The surface this binder covers is mostly helical, with acidic side chains on one part and a run of small residues beside a nonpolar patch on another. It belongs to a bacterial MarR family transcriptional regulator, and the binder is an antibody Fv.

Target: MAEICIKRIYEAAEPDDGFRVLVDRLWPRGISKSRAALADWWKDIAPSPELRTWFGHKAEHFAEFAEKYRVELSTGTAGPTHMVTVAEHLKAGENITLLYGAKDPEINHARVLREWMYAMMDK

Starting Fv: VH: EVQLVQSGAEVKKPGASVKVSCKASGYRFIVYAIHWVRQAPGQGLEWIGGINPLFDYTFYRRKFQGRVTMTADTSTSTVYMELSSLRSEDTAVYYCARADGSYGELGYWGQGTLVTVSS VL: DVQVTQSPSSLSASVGDRVTITCRSSESNSFGGGSDGVSWYLHKPGKAPQLLIYEASTRASGVPDRFSGSGSGTDFTLTISSLQPEDFATYYCQQKYNEYLTFGQGTKVEIK

Here is the predicted structure of the unmutated complex.
């Protein structure tokens, strides 16, 4: 079955990645557009600049960051807009790969986003 | 052309409920939250709450928690706000408005619905 | 709860005057500066509010360039560089904190 995957943008693109979309607000350093091989760039689904700055990648802030980010996704327009797109790709049998720049594979917004997307699809 | 068209004026007695509708057109209804804002006579704007139709996700100002219910009907592109246990201070013009983005900016507004609570 | 206070509550001005309205919140909506979730509205009796400025400084579509916004943290300003007859109205700032919106008490701009 088609899935929502997450992957650091610096890892090599693979055919099984399917629809490759960057979910950072800012372009990650040290990677060209050609090497990123993006289908799209969803800047608006990334955490707000203010929330990201407050979070500062501090582990002690992550639980509160994740809660605030879910509120942004659930109350804004970017969450619903891109969720419709995700659902369409999955229904067509195509994977979606959420690409991010952050170094920590556990403490990053892309994991929160993927979990939120699955939670919304179960509704 | 984005439009929000609200139901007509209501006159209610204290203790009753009122349900105001807001029919949306000209855009993709399910991807934008609809907020409700009221203005009592001689007062400023007061935010009541909002609803995201895609997720049926509601969020209410604490003052109204327990008295307000917002629902969406995606088949008719219509949002409803019901306010119960009405008091005279609930007399106001009630507006629906669409949140256009992530910052709470309300770019499109309905025409307003006057709700009068009097004995 | 976030409190949002506008200043002044009212003012009298003539056509052509420069008008400045301030908006102060009890909590910074910003986690690193900048203007997030602050919007300005114009409201006339019998009409729906009209969005003028969002993200503290971005003009909404169709809004004349005499309207400008600025500020960060807890302090924000709406400026009307040269007041026009159609600008006599009540102005509201609005802040977003998480899912909640809070309006200021309003500033009534009256003709002198």
């Amino acid at each position: 079955m088609a899935e929502i995957c997450i992957k650091r943008i610096y890892e090599a693109a693979e055919p099984d990645d399917g629809f490759r979309v960057l979910v950072d607000r800012l372009w990650p350093r040290g990677i060209s557009k050609s090497r990123a091989a993006l289908a799209d760039w969803w800047k608006d689904i990334a955490p707000s600049p203010e929330l990201r700055t407050w979070f500062g990648h501090k582990a002690e802030h992550f639980a509160e960051f994740a809660e605030k980010y879910r509120v942004e996704l659930s109350t804004g327009t970017a969450g619903p807009t891109h969720m419709v797109t995700v659902a369409e790709h999955l229904k067509a049998g195509e994977n979606i790969t959420l690409l991010y720049g952050a170094k920590d594979p556990e403490i990053n917004h892309a994991r929160v986003l993927r979990e939120w997307m699955y939670a919304m699809m179960d509704k | 052309e984005v439009q929000l068209v609200q139901s007509g004026a209501e006159v209610k007695k204290p203790g009753a409920s009122v349900k105001v509708s807001c029919k949306a057109s000209g855009y993709r209804f399910i991807v934008y939250a609809i907020h409700w804002v009221r203005q009592a006579p001689g007062q400023g704007l007061e935010w009541i709450g909002g609803i995201n139709p895609l997720f049926d996700y509601t969020f209410y100002r604490r003052k109204f928690q327990g008295r307000v219910t917002m629902t969406a009907d995606t088949s008719t592109s219509t949002v409803y706000m019901e306010l119960s246990s009405l008091r005279s201070e609930d007399t106001a013009v009630y507006y629906c408005a669409r949140a256009d983005g992530s910052y709470g900016e309300l770019g499109y507004w309905g025409q307003g619905t006057l709700v009068t609570v009097s004995s | 709860d976030v409190q949002v206070t506008q200043s002044p509550s009212s003012l009298s001005a003539s056509v052509g005057d420069r008008v400045t309205i301030t908006c102060r919140s009890s909590e910074s909506n910003s986690f690193g500066g900048g203007s997030d979730g602050v919007s300005w509205y114009l409201h006339k009796p019998g009409k729906a509010p009209q969005l003028l400025i969002y993200e503290a400084s971005t003009r909404a579509s169709g809004v004349p360039d005499r309207f400008s916004g600025s500020g960060s943290g807890t302090d924000f300003t709406l400026t009307i560089s040269s007041l026009q007859p159609e600008d006599f109205a009540t102005y509201y700032c609005q802040q977003k904190y998480n899912e909640y919106l809070t309006f200021g008490q309003g500033t009534k701009v009256e003709i002198k």

Numbering is sequential along each chain rather than by an antibody scheme. Every structure and outcome here is a prediction, with no measurement behind it. Each mutant is compared with the parent sequence, meaning the best design so far.

## Light-chain G32->Y

Problem: Light-chain G32, in CDR-L1, has no consistent target contact. What happens with a tyrosine here?

Solution: The mutant is predicted to bind worse. Its placement is uncertain, but the loop may lack room for a ring.

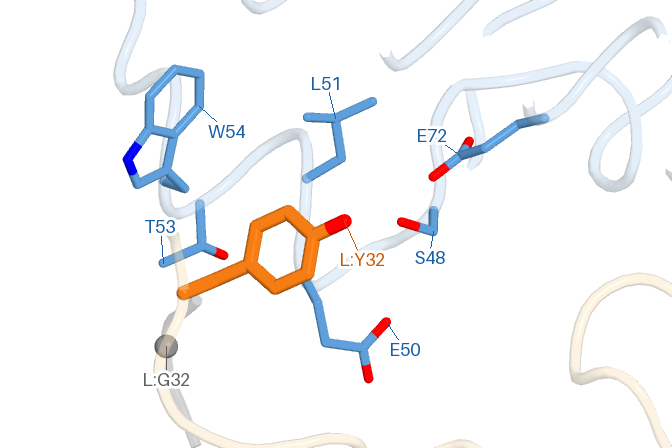
Light-chain G32->Y, with the old residue gray, the new one orange, and target residues including E50, L51 and W54 blue. Only one of the repeated predictions is pictured each time, with dashes for its possible hydrogen bonds; the discussion ignores those that don't recur across predictions.

## Light-chain K96->T

Problem: Light-chain K96, in CDR-L3, grazes target T75. How does threonine compare?

Solution: It is far inferior by the score. No reliable complex emerges; perhaps threonine is too short to reach T75.

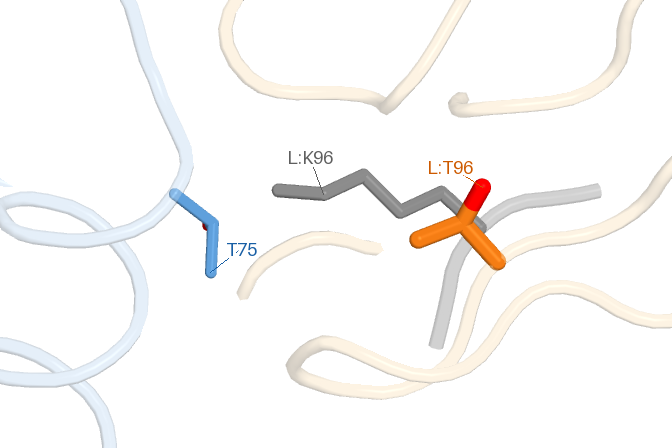
Light-chain K96->T beside target T75.

## Heavy-chain G101->L

Problem: Heavy-chain G101, in CDR-H3, lightly contacts target G76 and T77. What does leucine do?

Solution: It underperforms in silico. The binding geometry is unresolved, though a side chain could hinder the loop's close approach.

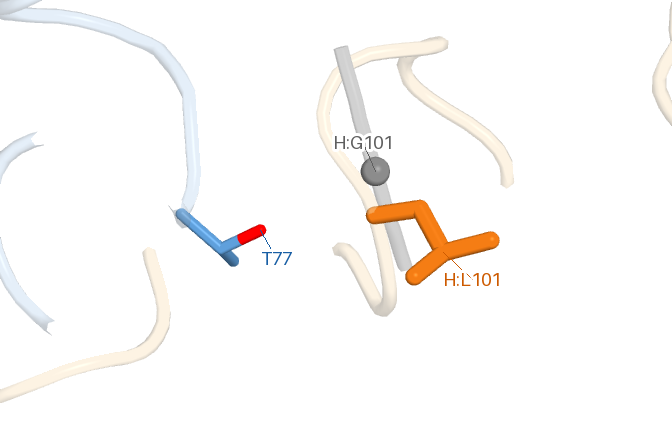
Heavy-chain G101->L beside target T77.

## Heavy-chain N52->R

Problem: Heavy-chain N52, in CDR-H2, hydrogen-bonds to the backbone of target S74. How does arginine fare?

Solution: The calculation strongly disfavors it and gives no dependable structure. A long, charged side chain may not fit where a neutral amide does.

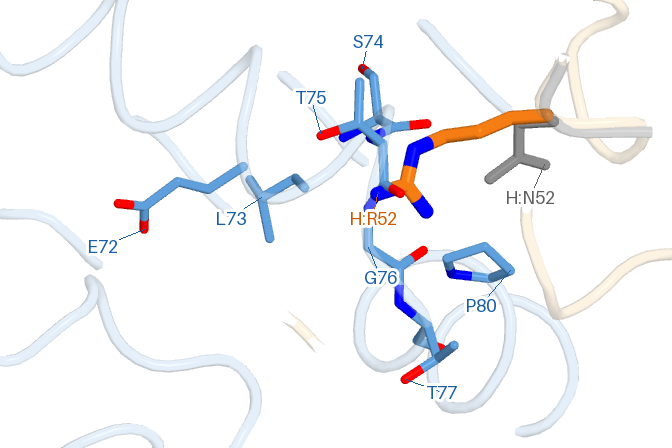
Heavy-chain N52->R with target E72 through T77 and P80.

## Light-chain S30->E

Problem: Light-chain S30, in CDR-L1, brushes target E50. What follows from glutamate here?

Solution: The mutant is a much poorer predicted binder. Its contacts are uncertain, but repulsion between the two carboxylates is a plausible cause.

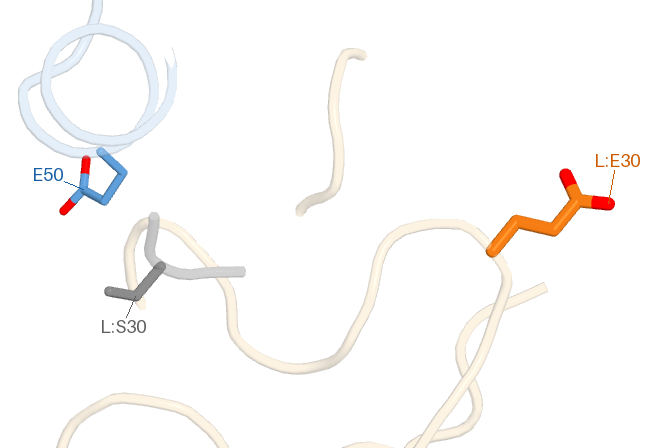
Light-chain S30->E beside target E50.

## Heavy-chain Y57->S

Problem: Heavy-chain Y57, in CDR-H2, rests against target S74 and T75. What is the effect of serine?

Solution: Predicted binding is far worse. There is no trustworthy pose, but serine presumably cannot replace the ring's broad packing surface.

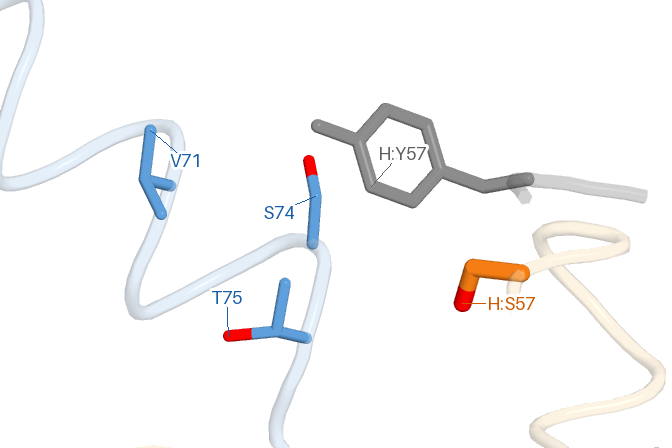
Heavy-chain Y57->S with target V71, S74 and T75.

## Light-chain S30->W

Problem: Light-chain S30 still sits just within reach of target E50. How does tryptophan compare?

Solution: It is inferior by the score. The complex is poorly defined, so crowding by the large indole is only a guess.

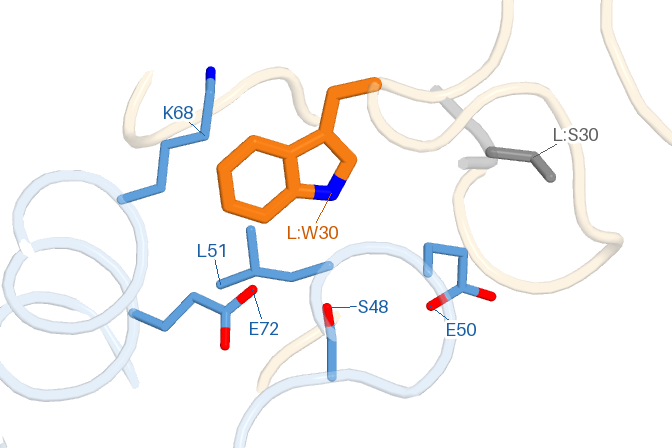
Light-chain S30->W with target S48, E50, L51, K68 and E72.

## Light-chain D36->S

Problem: Light-chain D36, in CDR-L1, lies against target E50, which shares its charge. What does serine do?

Solution: This mutant is predicted to bind better and becomes the parent sequence. Serine keeps the packing and hydrogen-bonds to E50, probably replacing repulsion with attraction.

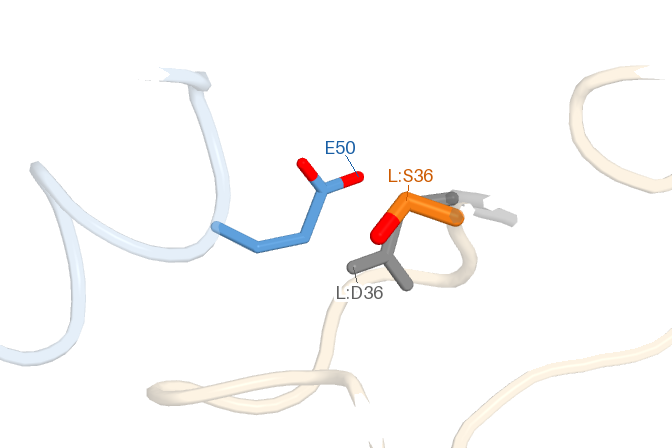
Light-chain D36->S beside target E50.

## Heavy-chain D100->T

Problem: Heavy-chain D100, in CDR-H3, makes marginal contact with target T77. How does threonine fare?

Solution: It underperforms badly in silico and cannot be placed reliably. The faint original contact does not explain so large a loss.

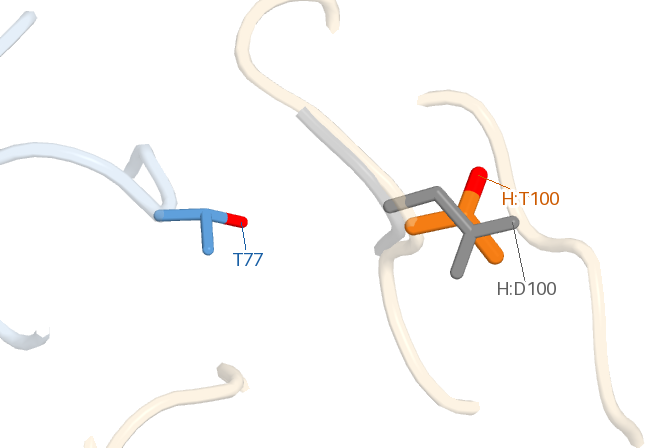
Heavy-chain D100->T beside target T77.

## Heavy-chain N52->Q

Problem: Heavy-chain N52 hydrogen-bonds to the target's S74 backbone. What happens with glutamine?

Solution: The calculation favors it, and the edit is carried forward. Glutamine bonds to the backbone of target G76 and packs against target P80, so its extra reach may help while it remains a neutral amide.

Elsewhere, the light-chain S36 backbone gains a hydrogen bond to target E50, while light-chain K96 and N98 lose theirs to target T75 and K68, respectively.

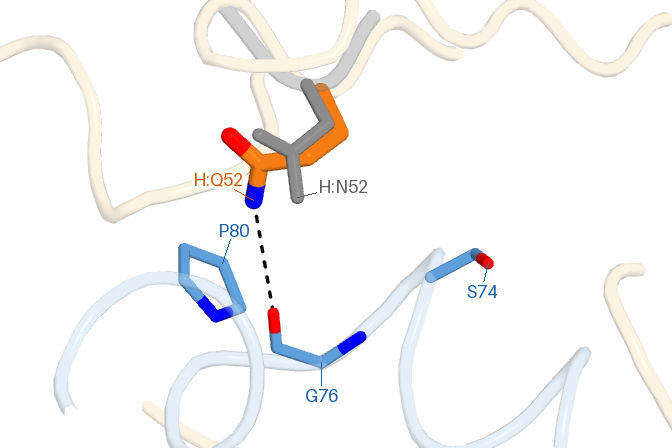
Heavy-chain N52->Q with target S74, G76 and P80.

## Heavy-chain Y57->T

Problem: Heavy-chain Y57 lies across target S74 and T75. What does threonine do here?

Solution: The result is far inferior by the score. Threonine makes no lasting contact, heavy-chain F55 leaves target S74, and the two hydrogen bonds just gained disappear, although the two just lost return. As with serine, the missing ring is the likely cause.

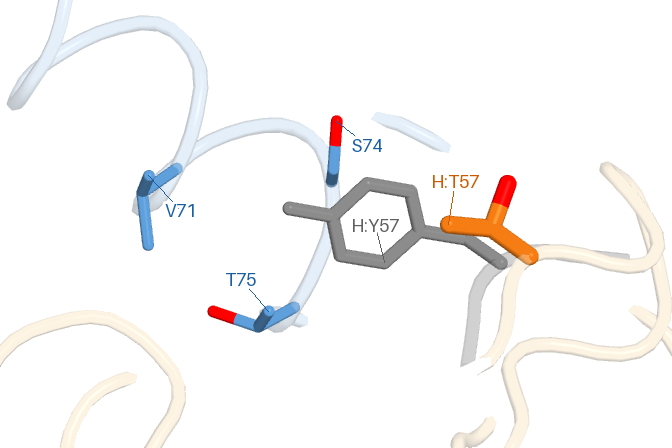
Heavy-chain Y57->T with target V71, S74 and T75.

## Light-chain G32->N

Problem: Light-chain G32 now skims target S48, E50 and L51. How does asparagine compare?

Solution: The two are about level in silico, so the parent sequence stays. Asparagine finds no stable partner; it seems small enough to be tolerated where tyrosine is not.

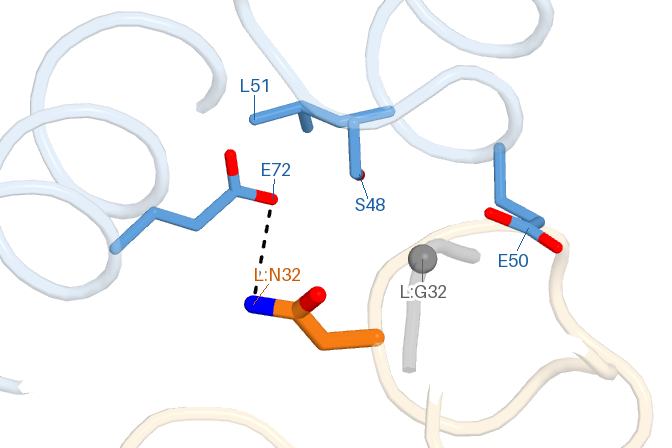
Light-chain G32->N with target S48, E50, L51 and E72.

## Heavy-chain S102->N

Problem: Heavy-chain S102, in CDR-H3, grazes target G76, T77 and A78. What follows from asparagine here?

Solution: The mutant outperforms the parent sequence in silico and replaces it. Asparagine hydrogen-bonds to the target backbone at D44, T77 and A78. Its amide can both donate and accept, which probably anchors the loop.

The backbones of heavy-chain D100 and G101 also gain bonds to target T77. Light-chain K96 regains its bond to target T75, while light-chain F31 leaves target L51.

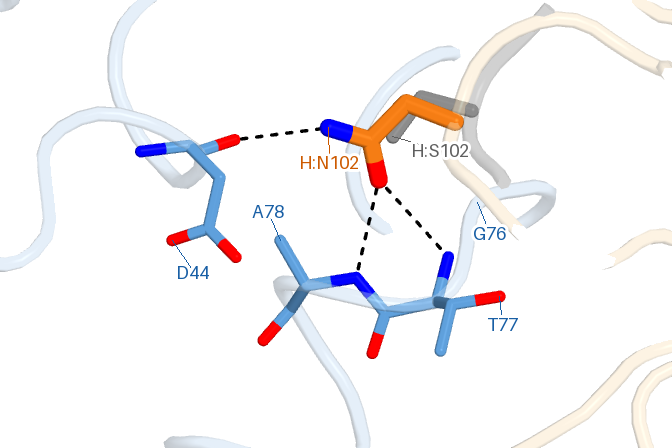
Heavy-chain S102->N with target D44, G76, T77 and A78.

## Light-chain S30->V

Problem: Light-chain S30 now lightly contacts target E50, L51 and W54. How does valine fare?

Solution: Predicted binding is about the same, and serine stays. Valine packs against target E50 and W54, and light-chain F31 returns to target L51, but light-chain S36 loses its hydrogen bonds to E50. The gains and losses may cancel.

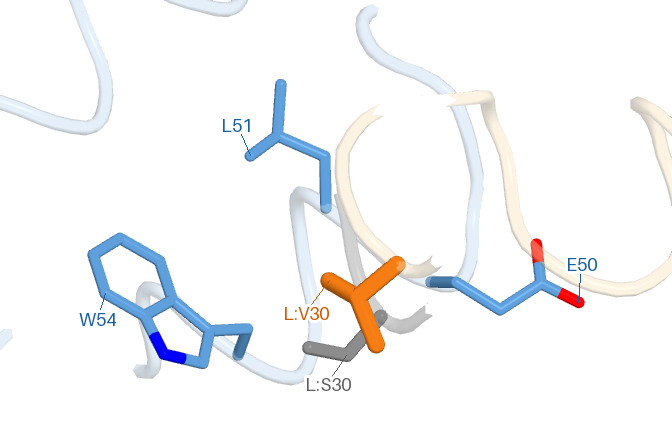
Light-chain S30->V with target E50, L51 and W54.

## Heavy-chain Y103->W

Problem: Heavy-chain Y103, in CDR-H3, hydrogen-bonds to target R25 and leans on target S48. What does tryptophan do?

Solution: The calculation has no clear preference, so tyrosine remains. Tryptophan keeps the S48 contact and trades the R25 bond for packing against target E72, apparently an even exchange.

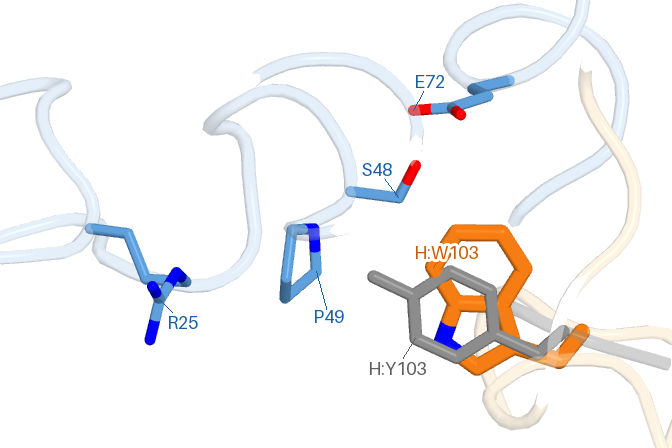
Heavy-chain Y103->W with target R25, S48, P49 and E72.

## Heavy-chain G101->A

Problem: Heavy-chain G101 now hydrogen-bonds through its backbone to target T77. What is the effect of alanine?

Solution: It makes a much poorer predicted binder and is not kept. Alanine packs against T77 in place of those bonds, and heavy-chain D100 loses its backbone bond too. Heavy-chain V31 shifts from target P80 and T81 to T77, while heavy-chain F55 picks up target G79 and light-chain E99 meets target V71. Together with the leucine result, this suggests that the loop needs glycine's small size or backbone freedom.

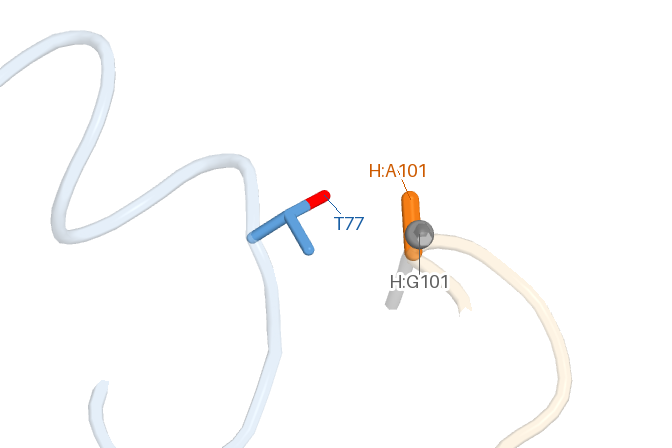
Heavy-chain G101->A beside target T77.

## What the target wants

The best design combines light-chain D36->S with heavy-chain N52->Q/S102->N. It is far superior to the start by the score, and its interface is predicted with confidence.

Final Fv: VH: EVQLVQSGAEVKKPGASVKVSCKASGYRFIVYAIHWVRQAPGQGLEWIGGIQPLFDYTFYRRKFQGRVTMTADTSTSTVYMELSSLRSEDTAVYYCARADGNYGELGYWGQGTLVTVSS VL: DVQVTQSPSSLSASVGDRVTITCRSSESNSFGGGSSGVSWYLHKPGKAPQLLIYEASTRASGVPDRFSGSGSGTDFTLTISSLQPEDFATYYCQQKYNEYLTFGQGTKVEIK

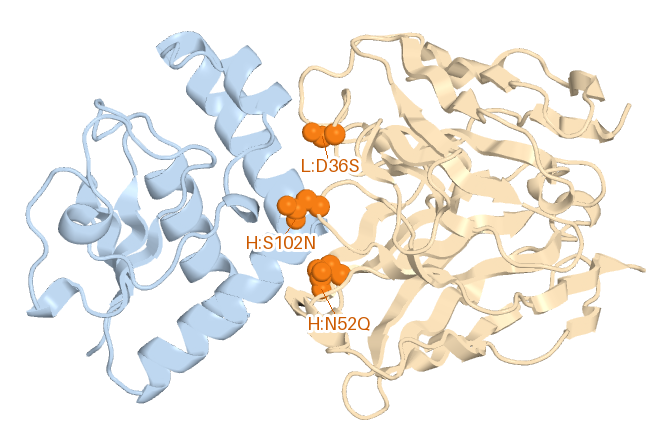
The whole final complex, with the target pale blue, the binder pale orange, and side chains that differ from the start as orange spheres.

The predictions favor a heavy chain that grips target S74 through T81. Heavy-chain F55 covers the nonpolar patch of target P80, M83 and W116, and heavy-chain V31, Y32, L54 and F59 add packing, though none of these is varied here. Among the tested heavy-chain positions, the preferences are glutamine at 52 against target P80, an aromatic ring at 57, aspartate at 100, glycine at 101, and an amide at 102 to pair with target backbone. Either tyrosine or tryptophan serves at 103.

On the light chain, the predictions favor a small, neutral hydrogen-bond donor at 36 facing target E50, and lysine at 96 reaching target T75. They disfavor negative charge near target E50, large rings at light-chain 30 and 32, arginine at heavy-chain 52, small residues at heavy-chain 57, and added bulk at heavy-chain 101.